# Substitutions in a nanobody against a DUF5082 family protein

The target was a DUF5082 family protein from Thermocaproicibacter melissae.

Target sequence: MLLSWLYERIHEIEREIQRLKNQNQQYRQKIRQIEKIYDKMQSAKRSLIAQKNDLSSFSNESLPNWKGHLHTTEFVNPVQQWLVSSSYPQVIRQVDANMDALNDAKTDYENRILHNYGIIGDLAARINSLENEIENQLN

Starting nanobody, numbered sequentially like the target: QVQLQESGGGLVQPGGSLRLSCAASGSDFILSYMGWYRQAPGKQRELVAAIIRSGATVYADSVKGRFTISRDNAKNTVYLQMNSLKPEDTAVYYCTAFSNEDEDFYWGQGTQVTVSS

Here is the predicted structure of the unmutated complex.
């Protein structure tokens, strides 16, 4: 087998390896973007829970100058029933669903990266075999 | 520069178990991919199992359910637990790792696994 053919084959394989490395770098960039968004959503979720808890505590407190039936029926009960028990939990559940979708997308990119590294490893092993053939012909 | 050192190979009877280890050493580096290849006499080197830093894994079909890959990121070490070994698993097992800094693969020198009745 001609040495020029062996070198040409190695260069062809090296180009394919570089293409796959570039693709994996793009996937890693997407994963970093997903992780940043996930962290922001997690922080937003913690803030929503804290706001819900603050509102629940505030609506249950007696104000020194505002007490009685109107305070209870017009302020405390509607805040507890609508905002604390319905609206905040509804938004928190949507944030959780979006965070789950981000984790699924990250897993998909991780699997693509693993697949490509498998191919790159196989191609690298093929280059080693071709380099050994060249070494044998030069000796 | 990354140096890989395999250990844990040996002779075992069919149905037996072995645990391979591969420790990476050298300059500070991030190993985004670590894995195991094997080469039987007269055959090409083939992938056995691989793992990325997040813990996501891939296995060759011939070893699924019998082999388990894991890694310790703090030690830069990858492990291959091989159960239910068959004579067909006889090969030299090579550790490999991909360095983000070098954008290249490194290979160990290999450890012999022989499964023989």
């Amino acid at each position: 087998m001609l040495l020029s053919w062996l070198y040409e084959r190695i260069h062809e394989i090296e180009r394919e390896i570089q293409r796959l490395k570039n693709q994996n770098q793009q996937y890693r960039q997407k994963i970093r973007q997903i992780e940043k968004i996930y962290d922001k959503m997690q922080s937003a979720k913690r803030s929503l829970i804290a706001q819900k808890n603050d509102l629940s505590s505030f609506s249950n407190e007696s104000l020194p100058n505002w007490k009685g039936h109107l305070h209870t029926t017009e302020f405390v009960n509607p805040v507890q029933q609508w905002l604390v028990s319905s609206s905040y939990p509804q938004v928190i559940r949507q944030v959780d669903a979006n965070m789950d979708a981000l984790n699924d997308a990250k897993t998909d990119y991780e699997n693509r990266i693993l697949h490509n590294y498998g191919i790159i490893g196989d191609l690298a092993a093929r280059i080693n075999s071709l380099e050994n053939e060249i070494e044998n012909q030069l000796n | 520069q990354v140096q890989l050192q395999e250990s844990g190979g040996g002779l075992v009877q069919p149905g037996g178990s072995l645990r391979l280890s591969c420790a990476a050493s050298g300059s500070d580096f991030i190993l985004s991919y670590m894995g195991w290849y094997r080469q039987a006499p007269g055959k090409q080197r083939e992938l056995v199992a691989a793992i990325i830093r997040s813990g996501a894994t891939v296995y060759a079909d011939s070893v699924k359910g019998r082999f388990t890959i894991s890694r310790d990121n703090a030690k830069n070490t990858v492990y291959l637990q091989m159960n239910s070994l068959k004579p067909e698993d006889t090969a030299v097992y090579y550790c490999t790792a991909f360095s983000n800094e070098d954008e290249d693969f490194y290979w160990g020198q290999g450890t012999q696994v022989t499964v023989s009745s």

All structures and binding effects here were computed rather than measured, and may be mistaken.

## Phe98 to Arg and Asp104 to Tyr

The first round changed the nanobody's Phe98 to Arg and Asp104 to Tyr, both in CDR3, and predicted binding was reduced. Neither design could be placed reliably on the target, so contacts offered no explanation. The starting sequence remained the baseline.

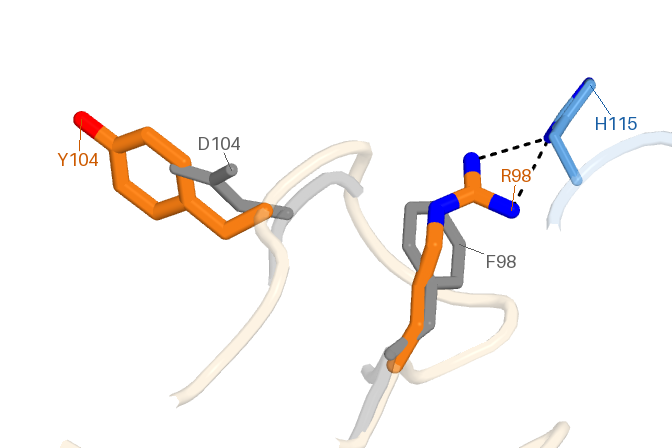
Phe98 to Arg and Asp104 to Tyr with target His115, the old binder overlaid on the new pose (old side chains gray, new orange, target residues blue). Dashes in these pictures mark polar contacts in a single prediction; only those that persist from model to model count as bonds in the text.

## Ser32 to Pro

Ser32 to Pro, in CDR1, improved predicted binding and was kept. A credible pose emerged, although the proline only grazed target Arg28 and Tyr117. Proline restricts the backbone, so it may have helped by shaping the loop.

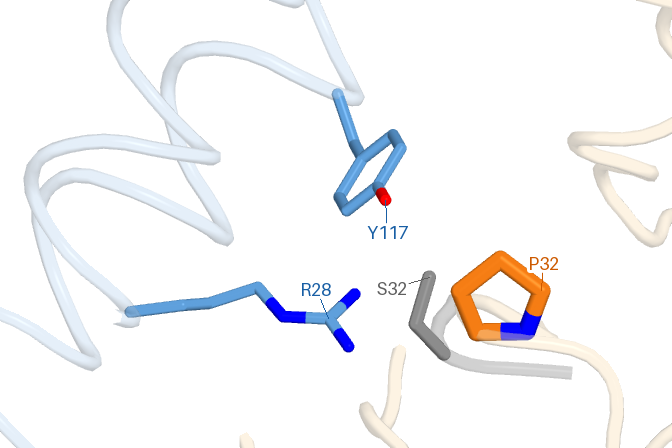
Ser32 to Pro, with target Arg28 and Tyr117.

## Pro32 to Arg and Ile51 to Leu

Pro32 to Arg, together with Ile51 to Leu in CDR2, was strongly disfavored by the calculation. The pose became uncertain, including the light contacts of Pro32 and of Ile51, which had brushed target Leu114. Arginine might have loosened the loop or repelled target Arg28, but either substitution could have been responsible. Both were dropped.

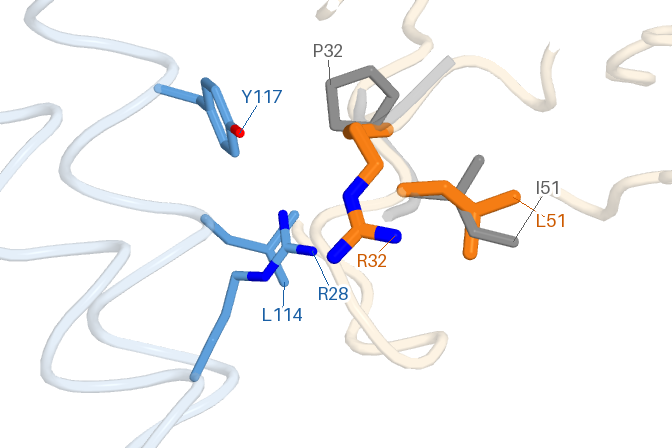
Pro32 to Arg and Ile51 to Leu, overlaid on the earlier pose, with target Arg28, Leu114 and Tyr117.

## Val58 to Ser

With Val58 to Ser, in CDR2, predicted binding was essentially unchanged. Serine rested against target Leu114 as valine had. The nanobody's framework Tyr37 gained hydrogen bonds to target Asp122 and the Gly118 backbone, without evident benefit. The baseline kept valine.

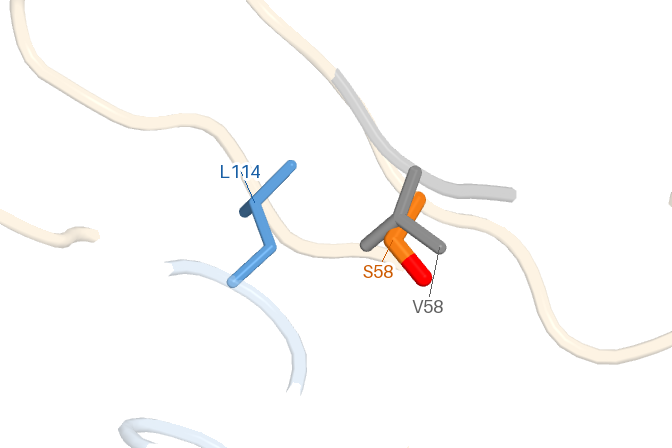
Val58 to Ser, with target Leu114.

## Tyr33 to His and Ile51 to Ala

Pairing Tyr33 to His with Ile51 to Ala was predicted to diminish binding sharply. Tyr33, in CDR1, had lain against target Leu114 and Tyr117, and the variant had no dependable pose. Both replacements were smaller and plausibly gave up useful packing, though their effects could not be separated. Neither was retained.

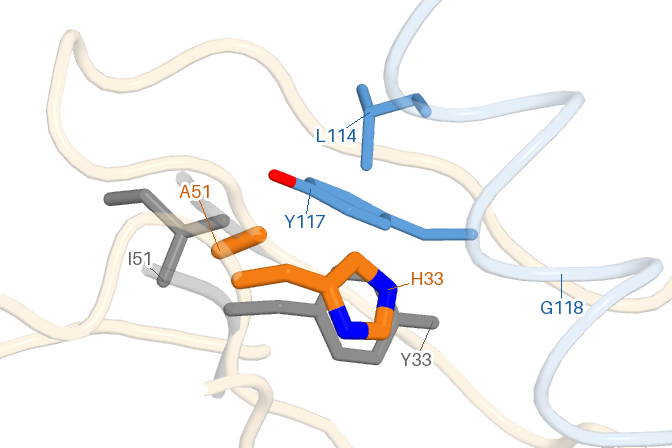
Tyr33 to His and Ile51 to Ala, with target Leu114, Tyr117 and Gly118.

## Ile52 to Leu

Ile52 to Leu, in CDR2, was expected to help, and it entered the baseline. Isoleucine had packed against target Glu110 and Leu114; leucine also reached Ile113 and Tyr117. Branching farther from the backbone apparently let it cover more of this largely hydrophobic helical face.

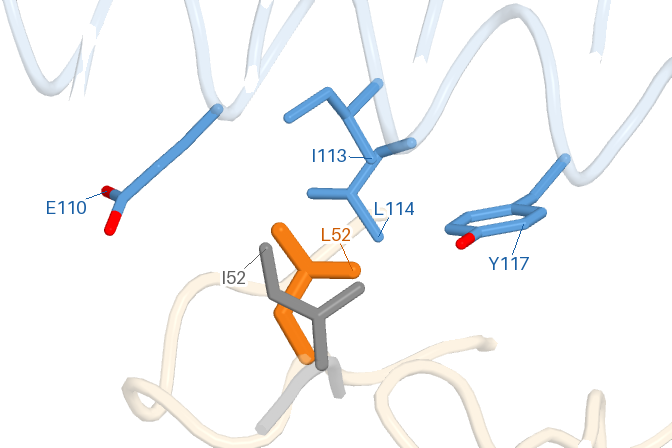
Ile52 to Leu, with target Glu110, Ile113, Leu114 and Tyr117.

## Ile51 to Leu

Ile51 to Leu, now on its own, greatly reduced predicted binding and was discarded. Both side chains just brushed target Leu114, so the contacts did not explain the loss. Isoleucine's particular shape may have supported CDR2 from within the nanobody.

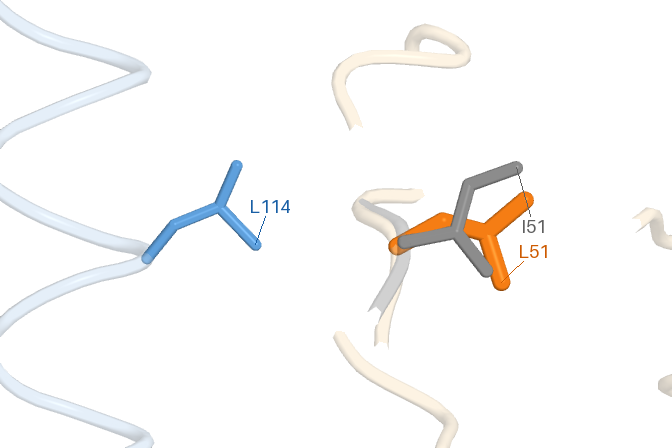
Ile51 to Leu, with target Leu114.

## Asn100 to His

Asn100 to His, in CDR3, left predicted binding about the same. Asparagine had made only glancing contact with target Arg28, whereas histidine packed against it and formed a hydrogen bond. Closer contact brought no clear gain, and asparagine stayed.

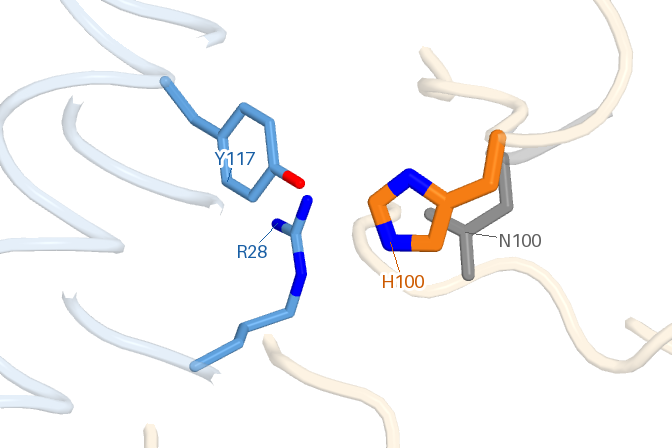
Asn100 to His, with target Arg28 and Tyr117.

## Tyr33 to Pro

The calculation heavily disfavored Tyr33 to Pro, which was set aside. Tyrosine's packing on target Leu114 and Tyr117 gave way to an uncertain pose. This single substitution showed that position 33 mattered, probably through its broad aromatic ring, although proline could also have distorted the loop.

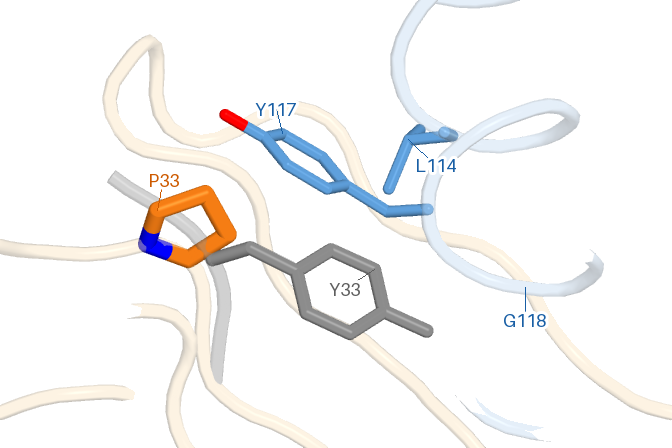
Tyr33 to Pro, overlaid on the earlier pose, with target Leu114, Tyr117 and Gly118.

## Leu52 to Ser and Phe98 to His

Combining Leu52 to Ser with Phe98 to His was expected to hurt binding badly. Leu52 had covered the patch around target Leu114, while Phe98 had leaned on target Lys21 and Tyr117. With both made more polar, no reliable pose remained, perhaps because too little hydrophobic surface was buried. The baseline stood.

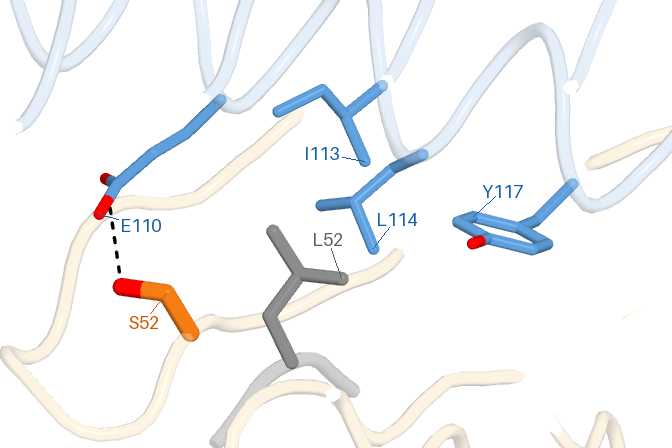
Leu52 to Ser, with target Glu110, Ile113, Leu114 and Tyr117.

## Val58 to Ser and Glu103 to Gln

Val58 to Ser returned alongside Glu103 to Gln in CDR3, and predicted binding improved. Ser58 touched target Leu114 more lightly than valine had, and Gln103 preserved glutamate's backbone hydrogen bond to target Lys21. These contacts did not account for the gain. Serine's earlier neutrality hinted at glutamine or the combination, but that test had used a different baseline. Both were carried forward.

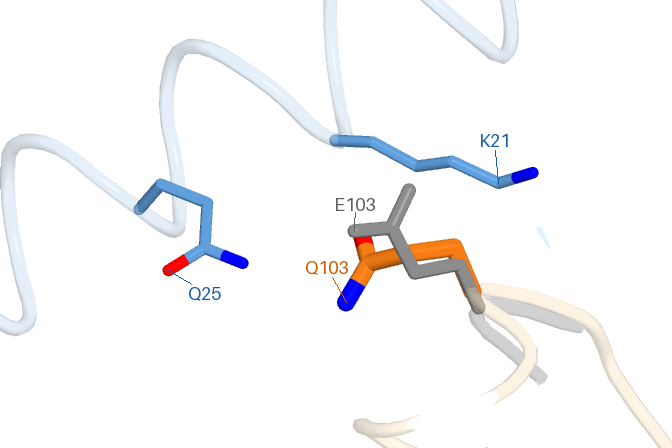
Glu103 to Gln, with target Lys21 and Gln25.

## Ser54 to Leu

Ser54 to Leu, in CDR2, was predicted to diminish binding. Serine had hydrogen-bonded to target Glu110, while leucine merely skimmed target Glu35. A small hydroxyl probably suited this acidic spot better than a bulky hydrocarbon, and serine was retained.

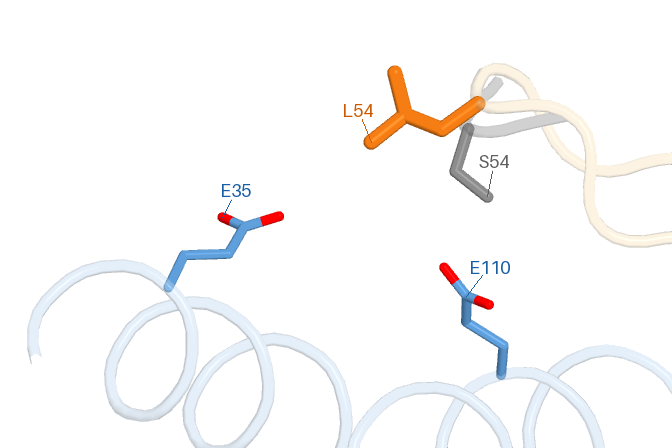
Ser54 to Leu, with target Glu35 and Glu110.

## Asn100 to Asp and Phe105 to Val

Asn100 to Asp and Phe105 to Val, both in CDR3, were together predicted to boost binding, and joined the baseline. Asn100 had by then been hydrogen-bonding to target Arg28; aspartate made a salt bridge instead. Phe105 had packed on target Tyr117, Ile120 and Gly121, whereas valine met Ala124. The charge pairing or the smaller side chain may have helped, even though the nanobody's Arg53 now sat near the similarly charged target Arg28.

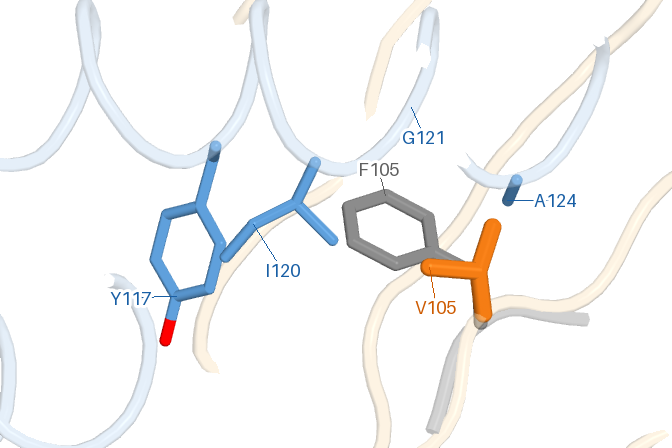
Phe105 to Val, with target Tyr117, Ile120, Gly121 and Ala124.

## Tyr33 to Leu and Leu52 to His

For Tyr33 to Leu with Leu52 to His, predicted binding was far weaker. Both original residues had pressed on target Leu114 and Tyr117, and the variant lacked a trustworthy pose. Disturbing that shared patch was a likely cause, though neither substitution was isolated. Both were rejected.

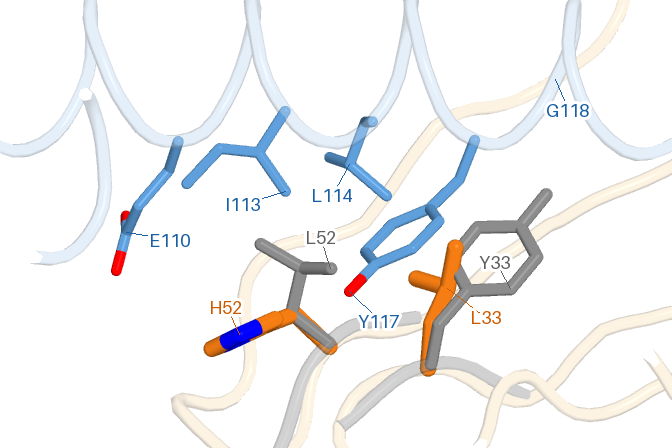
Tyr33 to Leu and Leu52 to His, overlaid on the earlier pose, with target Glu110, Ile113, Leu114, Tyr117 and Gly118.

## Phe98 to Leu and Asp100 to Ser

Phe98 to Leu plus Asp100 to Ser was expected to hurt considerably. Leucine kept phenylalanine's contact with target Tyr117 but lost Lys21, and serine gave up the Arg28 salt bridge without finding a stable partner. The nanobody's Asp104 gained a salt bridge to target Lys21, and its Arg53 no longer crowded Arg28, but these apparently could not compensate. The baseline was unchanged.

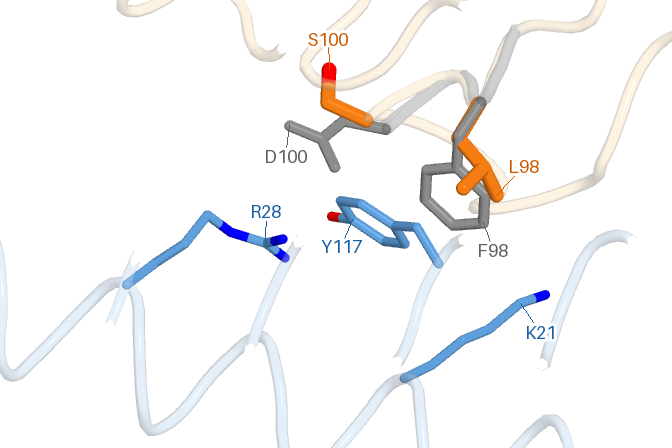
Phe98 to Leu and Asp100 to Ser, with target Lys21, Arg28 and Tyr117.

## What this target wanted from a binder

The best design carried Pro32, Leu52, Ser58, Asp100, Gln103 and Val105. It had a confidently modelled interface and far better predicted binding than the start.

Final sequence: QVQLQESGGGLVQPGGSLRLSCAASGSDFILPYMGWYRQAPGKQRELVAAILRSGATSYADSVKGRFTISRDNAKNTVYLQMNSLKPEDTAVYYCTAFSDEDQDVYWGQGTQVTVSS

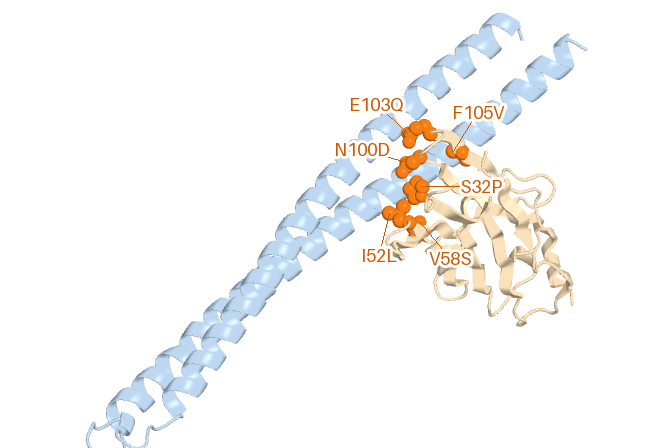
The final complex, with the target pale blue, the nanobody pale orange and the substituted side chains as orange spheres.

The predictions favored aromatic and hydrophobic cover for the helical face around target Leu114 and Tyr117, supplied by the nanobody's Tyr33, Leu52 and Phe98. Farther along that helix, framework Tyr37 and Trp107 lay against target Gly121, with Tyr37 also hydrogen-bonding to Gly118 and Asp122.

Around this core, the calculation favored a small hydrogen-bond donor at binder position 54 for target Glu110. It also favored two pairs whose members could not be credited separately: acidic Asp100 facing target Arg28 with compact Val105, and Ser58 with neutral Gln103. Pro32 and Ile51 were preferred despite little direct contact, possibly for loop shape.

The changes to avoid, by these predictions, were leucine at 51 or 54 and proline at 33. Every other variant that replaced Tyr33, Ile51, Leu52 or Phe98 was also disfavored, though always with two substitutions at once.